# A helical minibinder against an actinomycete ester cyclase

A tryptophan lies on a β-strand of this ester cyclase from Actinomycetes, beside a patch of isoleucine and valine edged with charged side chains. An 88-residue helical minibinder is modelled across this surface.

Target: MWDRINAEGRPAMLELFAPGYRRHSGGATMSLEEFAEEVEERRRAFPDLATTVQDVIAEGERVVYRWETTGTQLHPYLGVPPTGRLVVARGITISRLQDGRIAEDWASWDKASVLHALGVIPLL

Starting binder: SLEEAYRELEVAMEALYEALETWSAENRVRAIEIWKGYADEVYPMVLAALRANPNDPTLLEQRENIETWGPDLDRRYEMALAEIAAAQ

Backbone model:
């Protein structure tokens, strides 16, 4: 799933996600279109973006999985000029499936590591 | 804001708890182990970042999420293990 999204972007997302898709993350809820725009921004900024699903369990129409995404920042992202740094993000996502497509996601991710890698905040 | 942070926290945990309410004890154990794997990787980084940025609302949310729900998920983990043992 994520290999296709990271490599192909919006066309893969239109196949994998339901049209009424909702993503809950970072205190916000996004439509498929809004989330696709966010994915395109990441793909632009990190051309080598890669995601590994580290652990996964599913029952019925729900999936819980833990993931790690890596990328090298080669273009501007979130107003930060390109840093050339490797960025590692880690997260957990709960997906609700409907008719073989992802209908809803609830995600949390490790913002601290990303901001530190971009040089926005120090970590000790 | 704190309200925004709590909103994401509640929504993410509601989805997990809804799954846990209907899932088998074995799959509840696995889902909680996945959450613990995430928390073990993220919590130290969040604490370090908060020392430098004590009022960042997303960092505060992540800390609160892990600290609030971690102990409850530990209890649910043990309860699920007991259910598995009782069914043996």
């Amino acid at each position: 799933m994520w290999d296709r999204i990271n490599a192909e972007g919006r066309p893969a997302m239109l196949e994998l996600f339901a049209p009424g898709y909702r993503r809950h993350s970072g205190g916000a809820t996004m439509s498929l279109e809004e989330f696709a725009e966010e994915v395109e921004e990441r793909r632009r900024a990190f051309p080598d973006l890669a995601t590994t699903v580290q652990d996964v369990i599913a029952e019925g129409e729900r999936v819980v999985y833990r993931w790690e995404t890596t990328g090298t920042q080669l273009h501007p992202y979130l107003g930060v000029p390109p840093t050339g740094r490797l960025v590692v993000a880690r997260g957990i996502t709960i997906s609700r499936l409907q008719d073989g497509r992802i209908a809803e996601d609830w995600a949390s991710w490790d913002k601290a590591s990303v901001l530190h890698a971009l040089g926005v905040i120090p970590l000790l | 804001s704190l309200e925004e942070a709590y909103r994401e926290l509640e929504v993410a945990m509601e989805a997990l708890y809804e799954a846990l309410e209907t899932w088998s004890a074995e799959n509840r154990v696995r889902a909680i182990e996945i959450w613990k794997g995430y928390a073990d990787e993220v919590y130290p980084m969040v604490l370090a970042a908060l020392r430098a940025n004590p009022n960042d609302p997303t960092l505060l949310e992540q800390r609160e999420n892990i600290e609030t729900w971690g102990p409850d998920l530990d209890r649910r983990y043990e309860m699920a293990l007991a259910e598995i043992a009782a069914a043996q």

All structures here are predicted, and each mutation's effect is inferred from those predictions, not measured. Mutations are always in the binder. Each mutant is compared with the baseline, the best design so far.

## Glu8Asp and Asn27Ser

Glu8, in the first helix, grazes target Ser25 and Gly26. Asn27, in the second, rests on target Ile57 and hydrogen-bonds to Glu59. Predicted affinity is essentially unchanged, and the baseline stands. Asp8 gains a hydrogen bond to the target's Gly27 backbone, while Ser27 keeps the bond to Glu59.

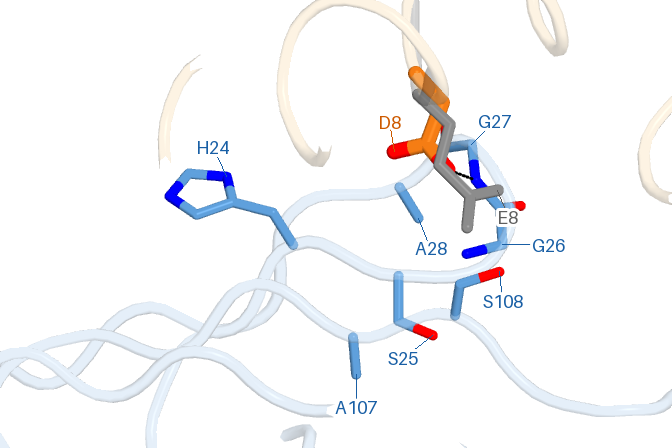
Glu8Asp near target Ser25, Gly26 and Gly27, with the old side chain gray, the new one orange and target residues blue. In every panel, a dashed line is a polar contact in that particular model; some don't hold up in repeat predictions, and the text doesn't count them.

## Ala19Gly and Ala48Met

Ala19 brushes target Arg62, and Ala48 the terminal Leu123 and Leu124. Predicted affinity decreases sharply, and no reliable complex emerges. Such light contacts do not explain the loss, though glycine may loosen the first helix.

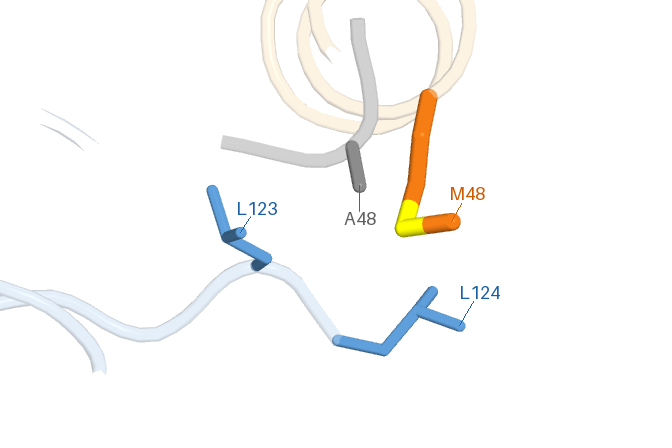
Ala48Met beside target Leu123 and Leu124.

## Ala15Gly, Ser24Pro and Ala52Glu

Ala15 sits against target Ile94 and Trp106, loop residue Ser24 hydrogen-bonds to Glu59 through backbone and side chain, and Ala52 grazes Pro122. The mutant is expected to reduce affinity. Glu52 reaches target Pro122 and Leu124, but Gly15 nearly loses its hydrophobic partners, and Pro24, lacking both donors, merely leans on Glu59. Either loss could be responsible.

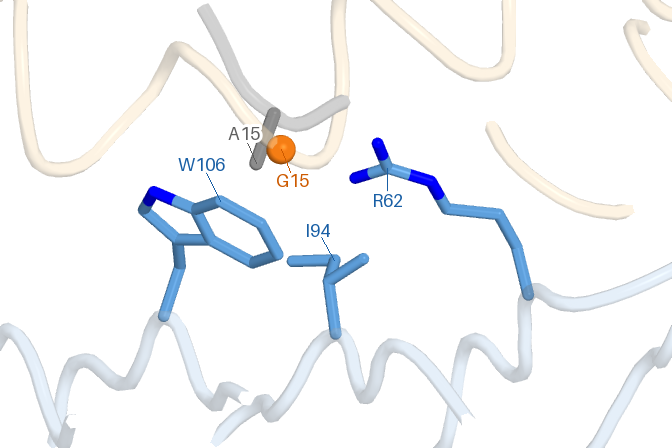
Ala15Gly with target Arg62, Ile94 and Trp106.

## Glu8Thr and Trp23His

Glu8 makes only glancing contact, whereas loop residue Trp23 covers target Ile57 through Glu59, Arg62 and Val64. Predicted affinity decreases greatly, leaving no dependable pose. A small, polar imidazole may cover this patch poorly, though Thr8 could contribute.

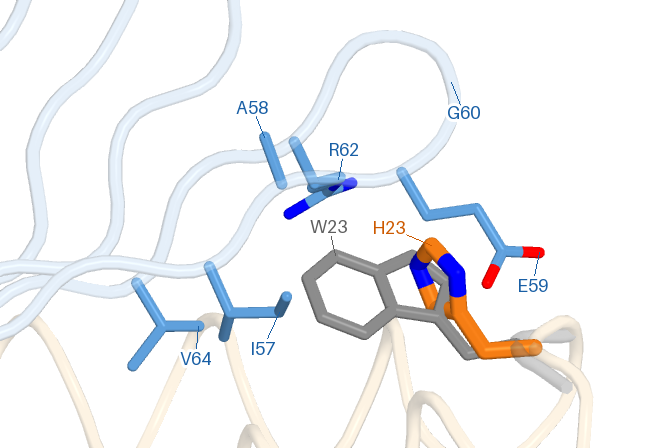
Trp23His, laid onto the baseline pose, near target Ile57, Glu59, Arg62 and Val64.

## Trp23His and Ile34Tyr

The same loop mutation accompanies one at Ile34, which nestles among target Asp55 through Ile57, Val64 through Arg66, and Ile92. A large decrease in predicted affinity follows, without a convincing complex. Tyrosine may be too bulky here, but His23 confounds that reading.

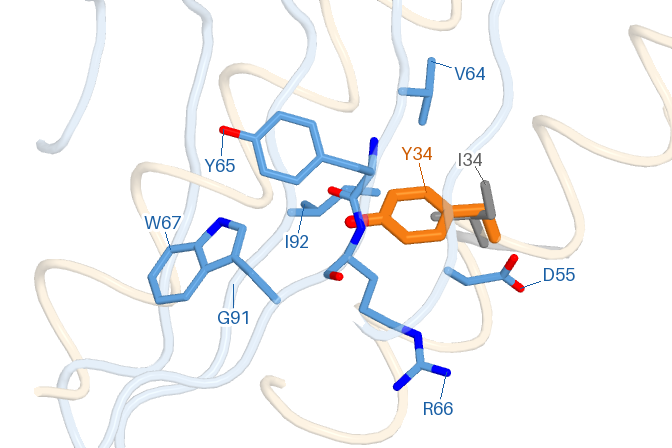
Ile34Tyr, laid onto the baseline pose, among target Asp55, Val64, Arg66 and Ile92.

## Glu8Asp, Ala12Val, Trp23Phe and Asn27Ser

The first mutant's pair returns with changes at Ala12, which scarcely reaches target Ile94 and Trp106, and at the broadly packed Trp23. Predicted affinity increases, and all four mutations enter the baseline.

Val12 packs against target Trp106, Ala107 and Ser108, while Phe23 retains Glu59, Arg62 and Val64. Asp8 hydrogen-bonds to the target's Gly26 and Gly27 backbone and forms a salt bridge with Lys111. Since Asp8 and Ser27 alone were neutral, the gain probably requires Val12, Phe23 or both; valine plausibly fills space that alanine left empty.

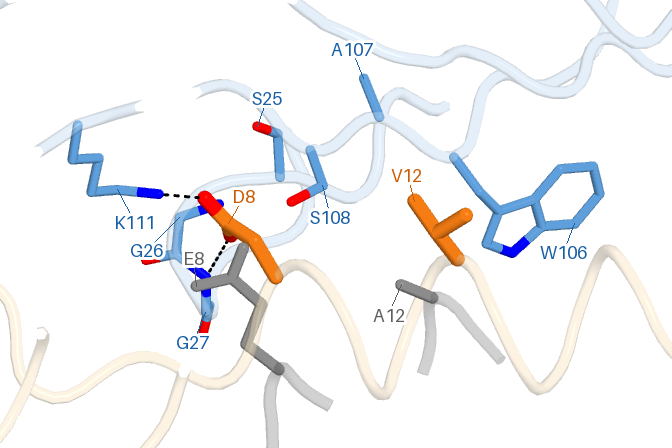
Glu8Asp and Ala12Val near target Gly26, Gly27, Trp106 and Lys111, with the old binder laid onto the new pose.

## Ser24Lys, Gly37Asp and Pro44Ala

Ser24 bonds to target Glu59, while in the second helix Gly37 skims Arg66 and Pro44 has no lasting contact. The combination is expected to enhance affinity and becomes the baseline.

Lys24 preserves the backbone bond to Glu59. Asp37 forms a salt bridge with target Arg66, despite the like-charged Asp55 nearby, while binder Glu41 loses its bridges to Arg66 and Arg90. Replacing glycine and proline may also steady the helix, so the credit cannot be assigned.

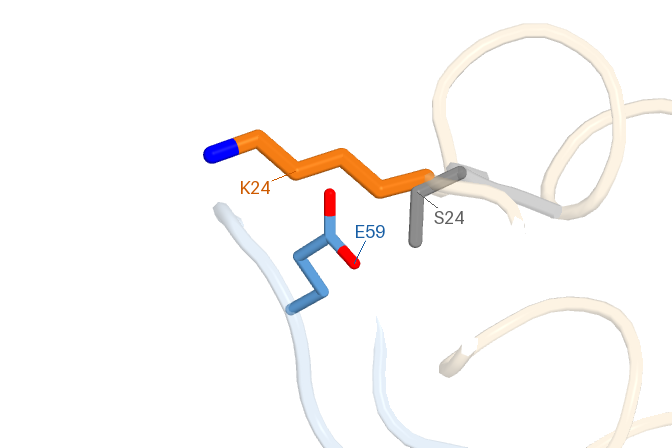
Ser24Lys beside target Glu59.

## Phe23His and Arg30Glu

Phe23 lies on target Glu59, Arg62 and Val64. Arg30, in the second helix, pairs with target Asp55, bonds to the Val56 backbone and rests on Ile57. Predicted affinity decreases steeply, and the binder finds no clear placement. Glu30 would face Asp55 with like charge, and His23 is again suspect.

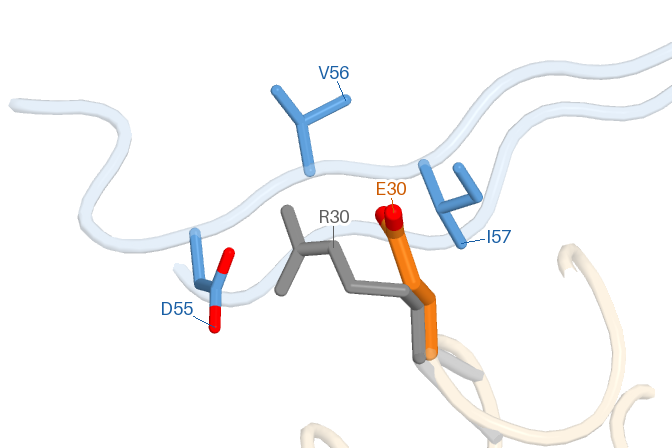
Arg30Glu, laid onto the baseline pose, opposite target Asp55, Val56 and Ile57.

## Leu9Tyr, Phe23Tyr, Ile34Pro and Ala52Leu

Leu9 and Ala52 only brush target Ser108 and Leu124, respectively, while Phe23 and Ile34 flank Val64. These changes are expected to reduce affinity greatly, and yield no trustworthy pose. Proline, which disrupts helical hydrogen bonding, is a likely contributor.

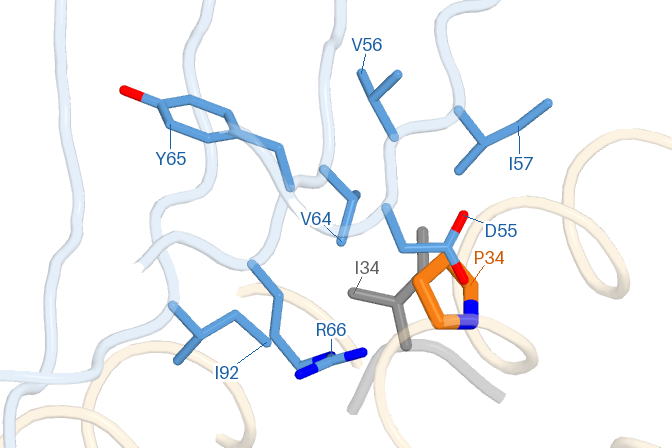
Ile34Pro, laid onto the baseline pose, near target Ile57, Val64 and Ile92.

## Ser1Gly and Ala39Ser

Neither the terminal Ser1 nor Ala39, in the second helix, touches the target consistently. Predicted affinity increases, and both mutations are carried forward. The new residues make no steady contact either, so the interface offers no explanation.

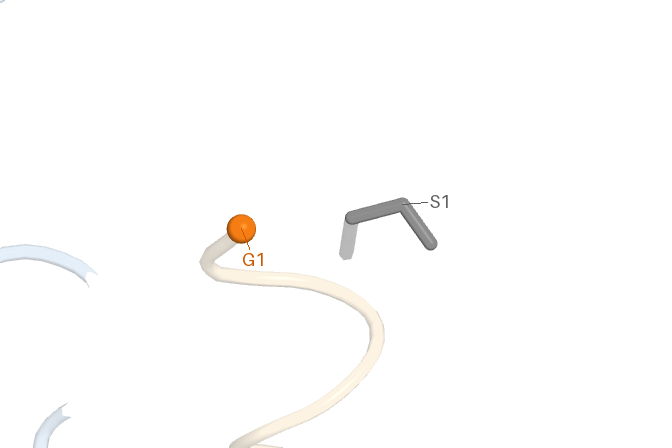
Ser1Gly, with no target residue close enough to draw.

## Val12Thr and Arg30Tyr

Val12 now touches target Ile92, Ile94 and Trp106 through Ser108, and Arg30 pairs with Asp55. Predicted affinity decreases, so the baseline stays. Thr12 retains only Ile94, and Tyr30 only Ile57. A hydroxyl in a hydrophobic patch and the loss of Arg30's polar bonds are both plausible costs.

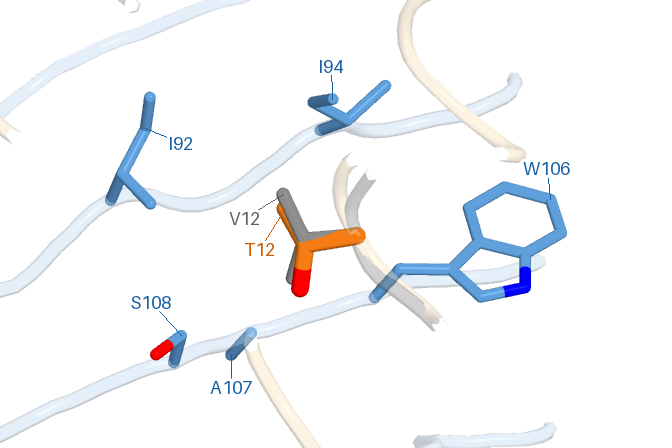
Val12Thr with target Ile92, Ile94 and Trp106.

## Asp8Glu, Phe23His and Ile34Phe

Asp8 engages the target's Gly26–Gly27 loop and Lys111, while Phe23 and Ile34 pack around Val64. The mutant is expected to reduce affinity severely, and its placement is uncertain. Phe34 may crowd the strands, but every His23 mutant has fared this way.

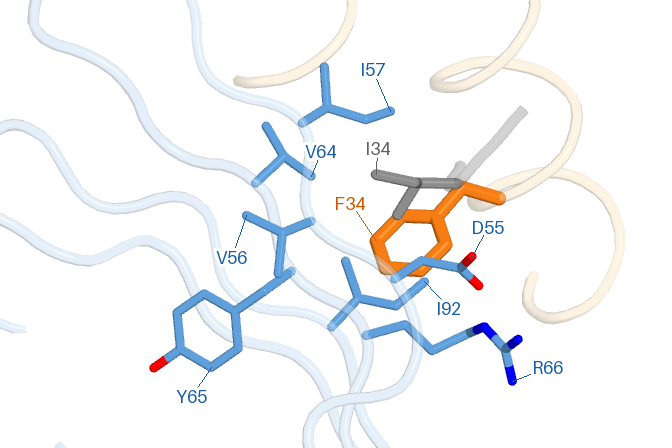
Ile34Phe, laid onto the baseline pose, near target Ile57, Val64 and Ile92.

## Val12Ala, Ile34Tyr, Asp37Ala and Tyr38Phe

Val12 and Ile34 supply hydrophobic packing, and Asp37 pairs with target Arg66. Tyr38 lies on target Arg66, Gly91 and Ile92 and hydrogen-bonds to Ser108 and the Trp109 backbone. Predicted affinity decreases by a wide margin.

Ala12 hardly reaches the target, and Ala37 loses the salt bridge. Tyr34 bonds to target Asp55 but leaves Val64 and Ile92. Phe38, without the hydroxyl, merely packs against Ser108. These losses probably add up.

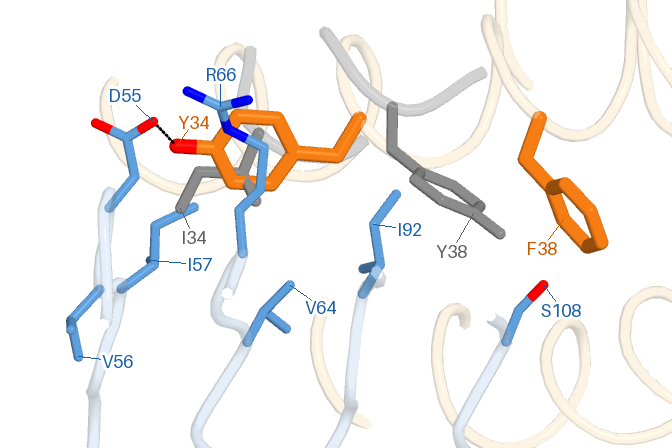
Ile34Tyr and Tyr38Phe with target Asp55, Arg66, Ile92 and Ser108.

## Asp8Tyr, Ala15Leu, Phe23Tyr and Ile34Val

Asp8 holds the target's glycine loop, Ala15 meets Ile94 and Trp106, and Phe23 and Ile34 share Val64. A large decrease in affinity is predicted, with no credible complex. Tyr8 forfeits a charge, Leu15 may be too large and Val34 too small, but none is tested alone.

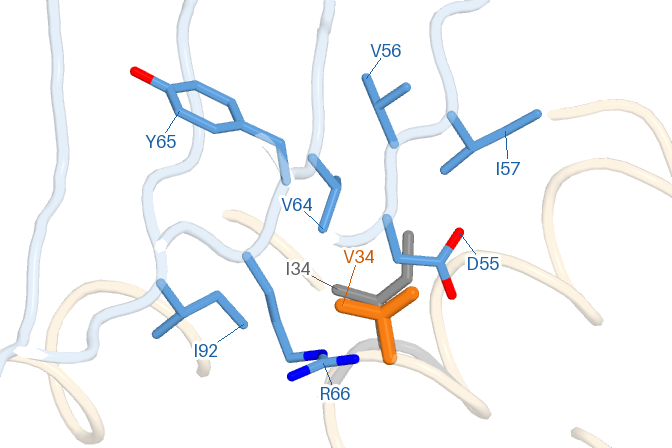
Ile34Val, laid onto the baseline pose, near target Ile57, Val64 and Ile92.

## Ala15Ser, Leu16Val and Arg30Tyr

Ala15 and Leu16 both touch target Ile94, and Arg30 bridges to Asp55. Predicted affinity decreases drastically, and no pose is secure. Tyr30 earlier allowed a modelled complex, suggesting that polar Ser15 or shorter Val16 adds a cost.

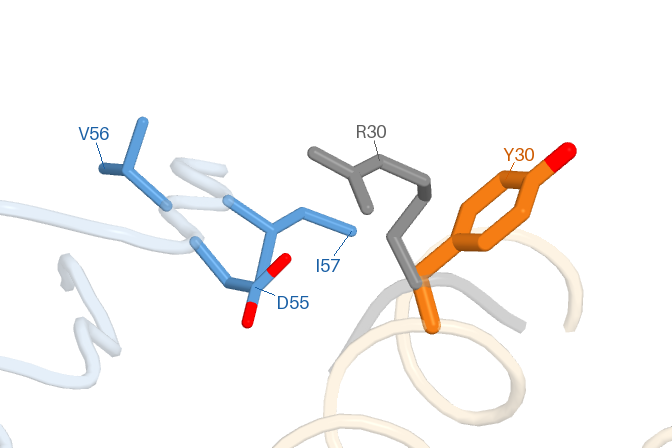
Arg30Tyr opposite target Asp55, Val56 and Ile57.

## Asp8Thr and Leu16Gln

Asp8 pairs with target Lys111, and Leu16 rests on Ile94. The two changes are expected to reduce affinity greatly, and the complex is no longer reliably modelled. Threonine cannot form the salt bridge, and glutamine would bring a polar amide to a hydrocarbon surface.

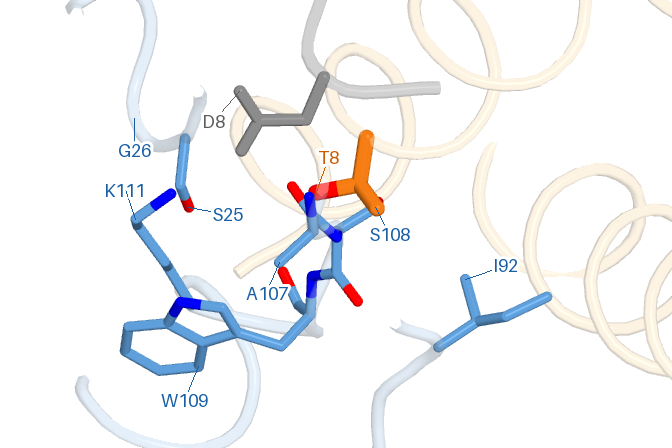
Asp8Thr, laid onto the baseline pose, near target Ser25, Gly26 and Lys111.

## Asp8Ser and Val12Ile

Asp8 bonds to target Gly26, Gly27 and Lys111, while Val12 spans the strands bearing Ile94 and Trp106. Predicted affinity decreases sharply, and the baseline is retained. Ser8 keeps the bond to Gly26 but loses the other two. Ile12 still packs broadly, exchanging target Ser108 for Thr93. The missing carboxylate seems the likelier cause, though isoleucine's bulk may matter.

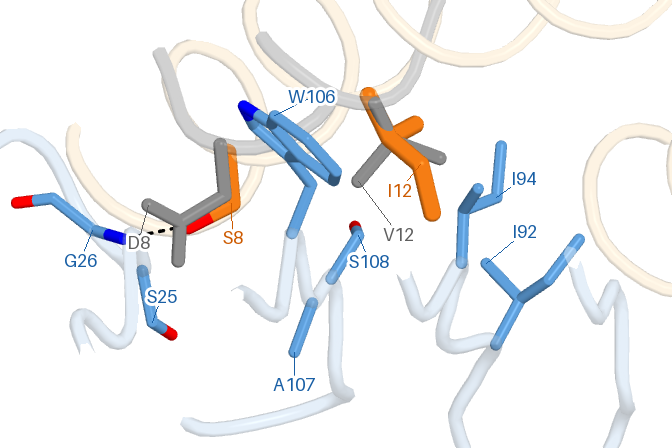
Val12Ile and Asp8Ser with target Gly26, Ile94, Trp106 and Ser108.

## The resulting design

The best design carries Ser1Gly, Glu8Asp, Ala12Val, Trp23Phe, Ser24Lys, Asn27Ser, Gly37Asp, Ala39Ser and Pro44Ala. Its interface is confidently modelled, and its predicted affinity far exceeds that of the starting binder.

Final binder: GLEEAYRDLEVVMEALYEALETFKAESRVRAIEIWKDYSDEVYAMVLAALRANPNDPTLLEQRENIETWGPDLDRRYEMALAEIAAAQ

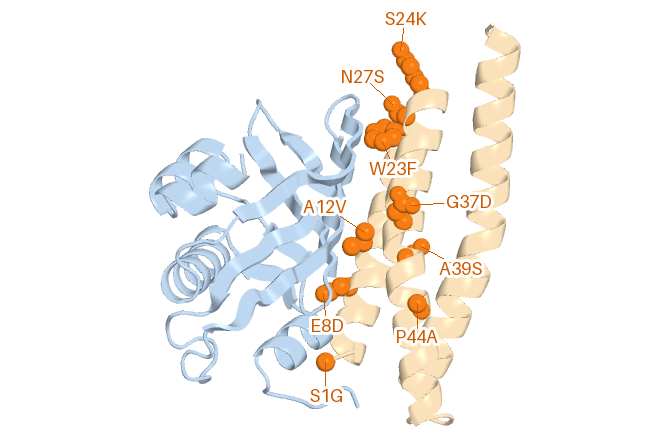
The final complex, with the target pale blue, the binder pale orange and side chains that differ from the start as orange spheres.

## What the target asks of a binder

The predictions favor compact hydrophobic side chains over the target's strands: binder Val12, Ala15 and Leu16 on the Ile94–Trp106 patch, Ile34 among Ile57, Val64 and Ile92, and Phe23 over Arg62 and Val64.

Around this core, they favor matched polar groups. Binder Asp8 meets the target's glycine loop and Lys111, Arg30 pairs with Asp55, and Asp37 with Arg66. Tyr38 offers a hydroxyl to target Ser108, while Ser27 and the backbone of residue 24 bond to Glu59.

They disfavor histidine or tyrosine at binder position 23, proline at 24, uncharged residues at 8, polar ones at 12, 15 or 16, and the tested replacements of Arg30 and Ile34. Because every mutant combines changes, each single-position preference remains an inference.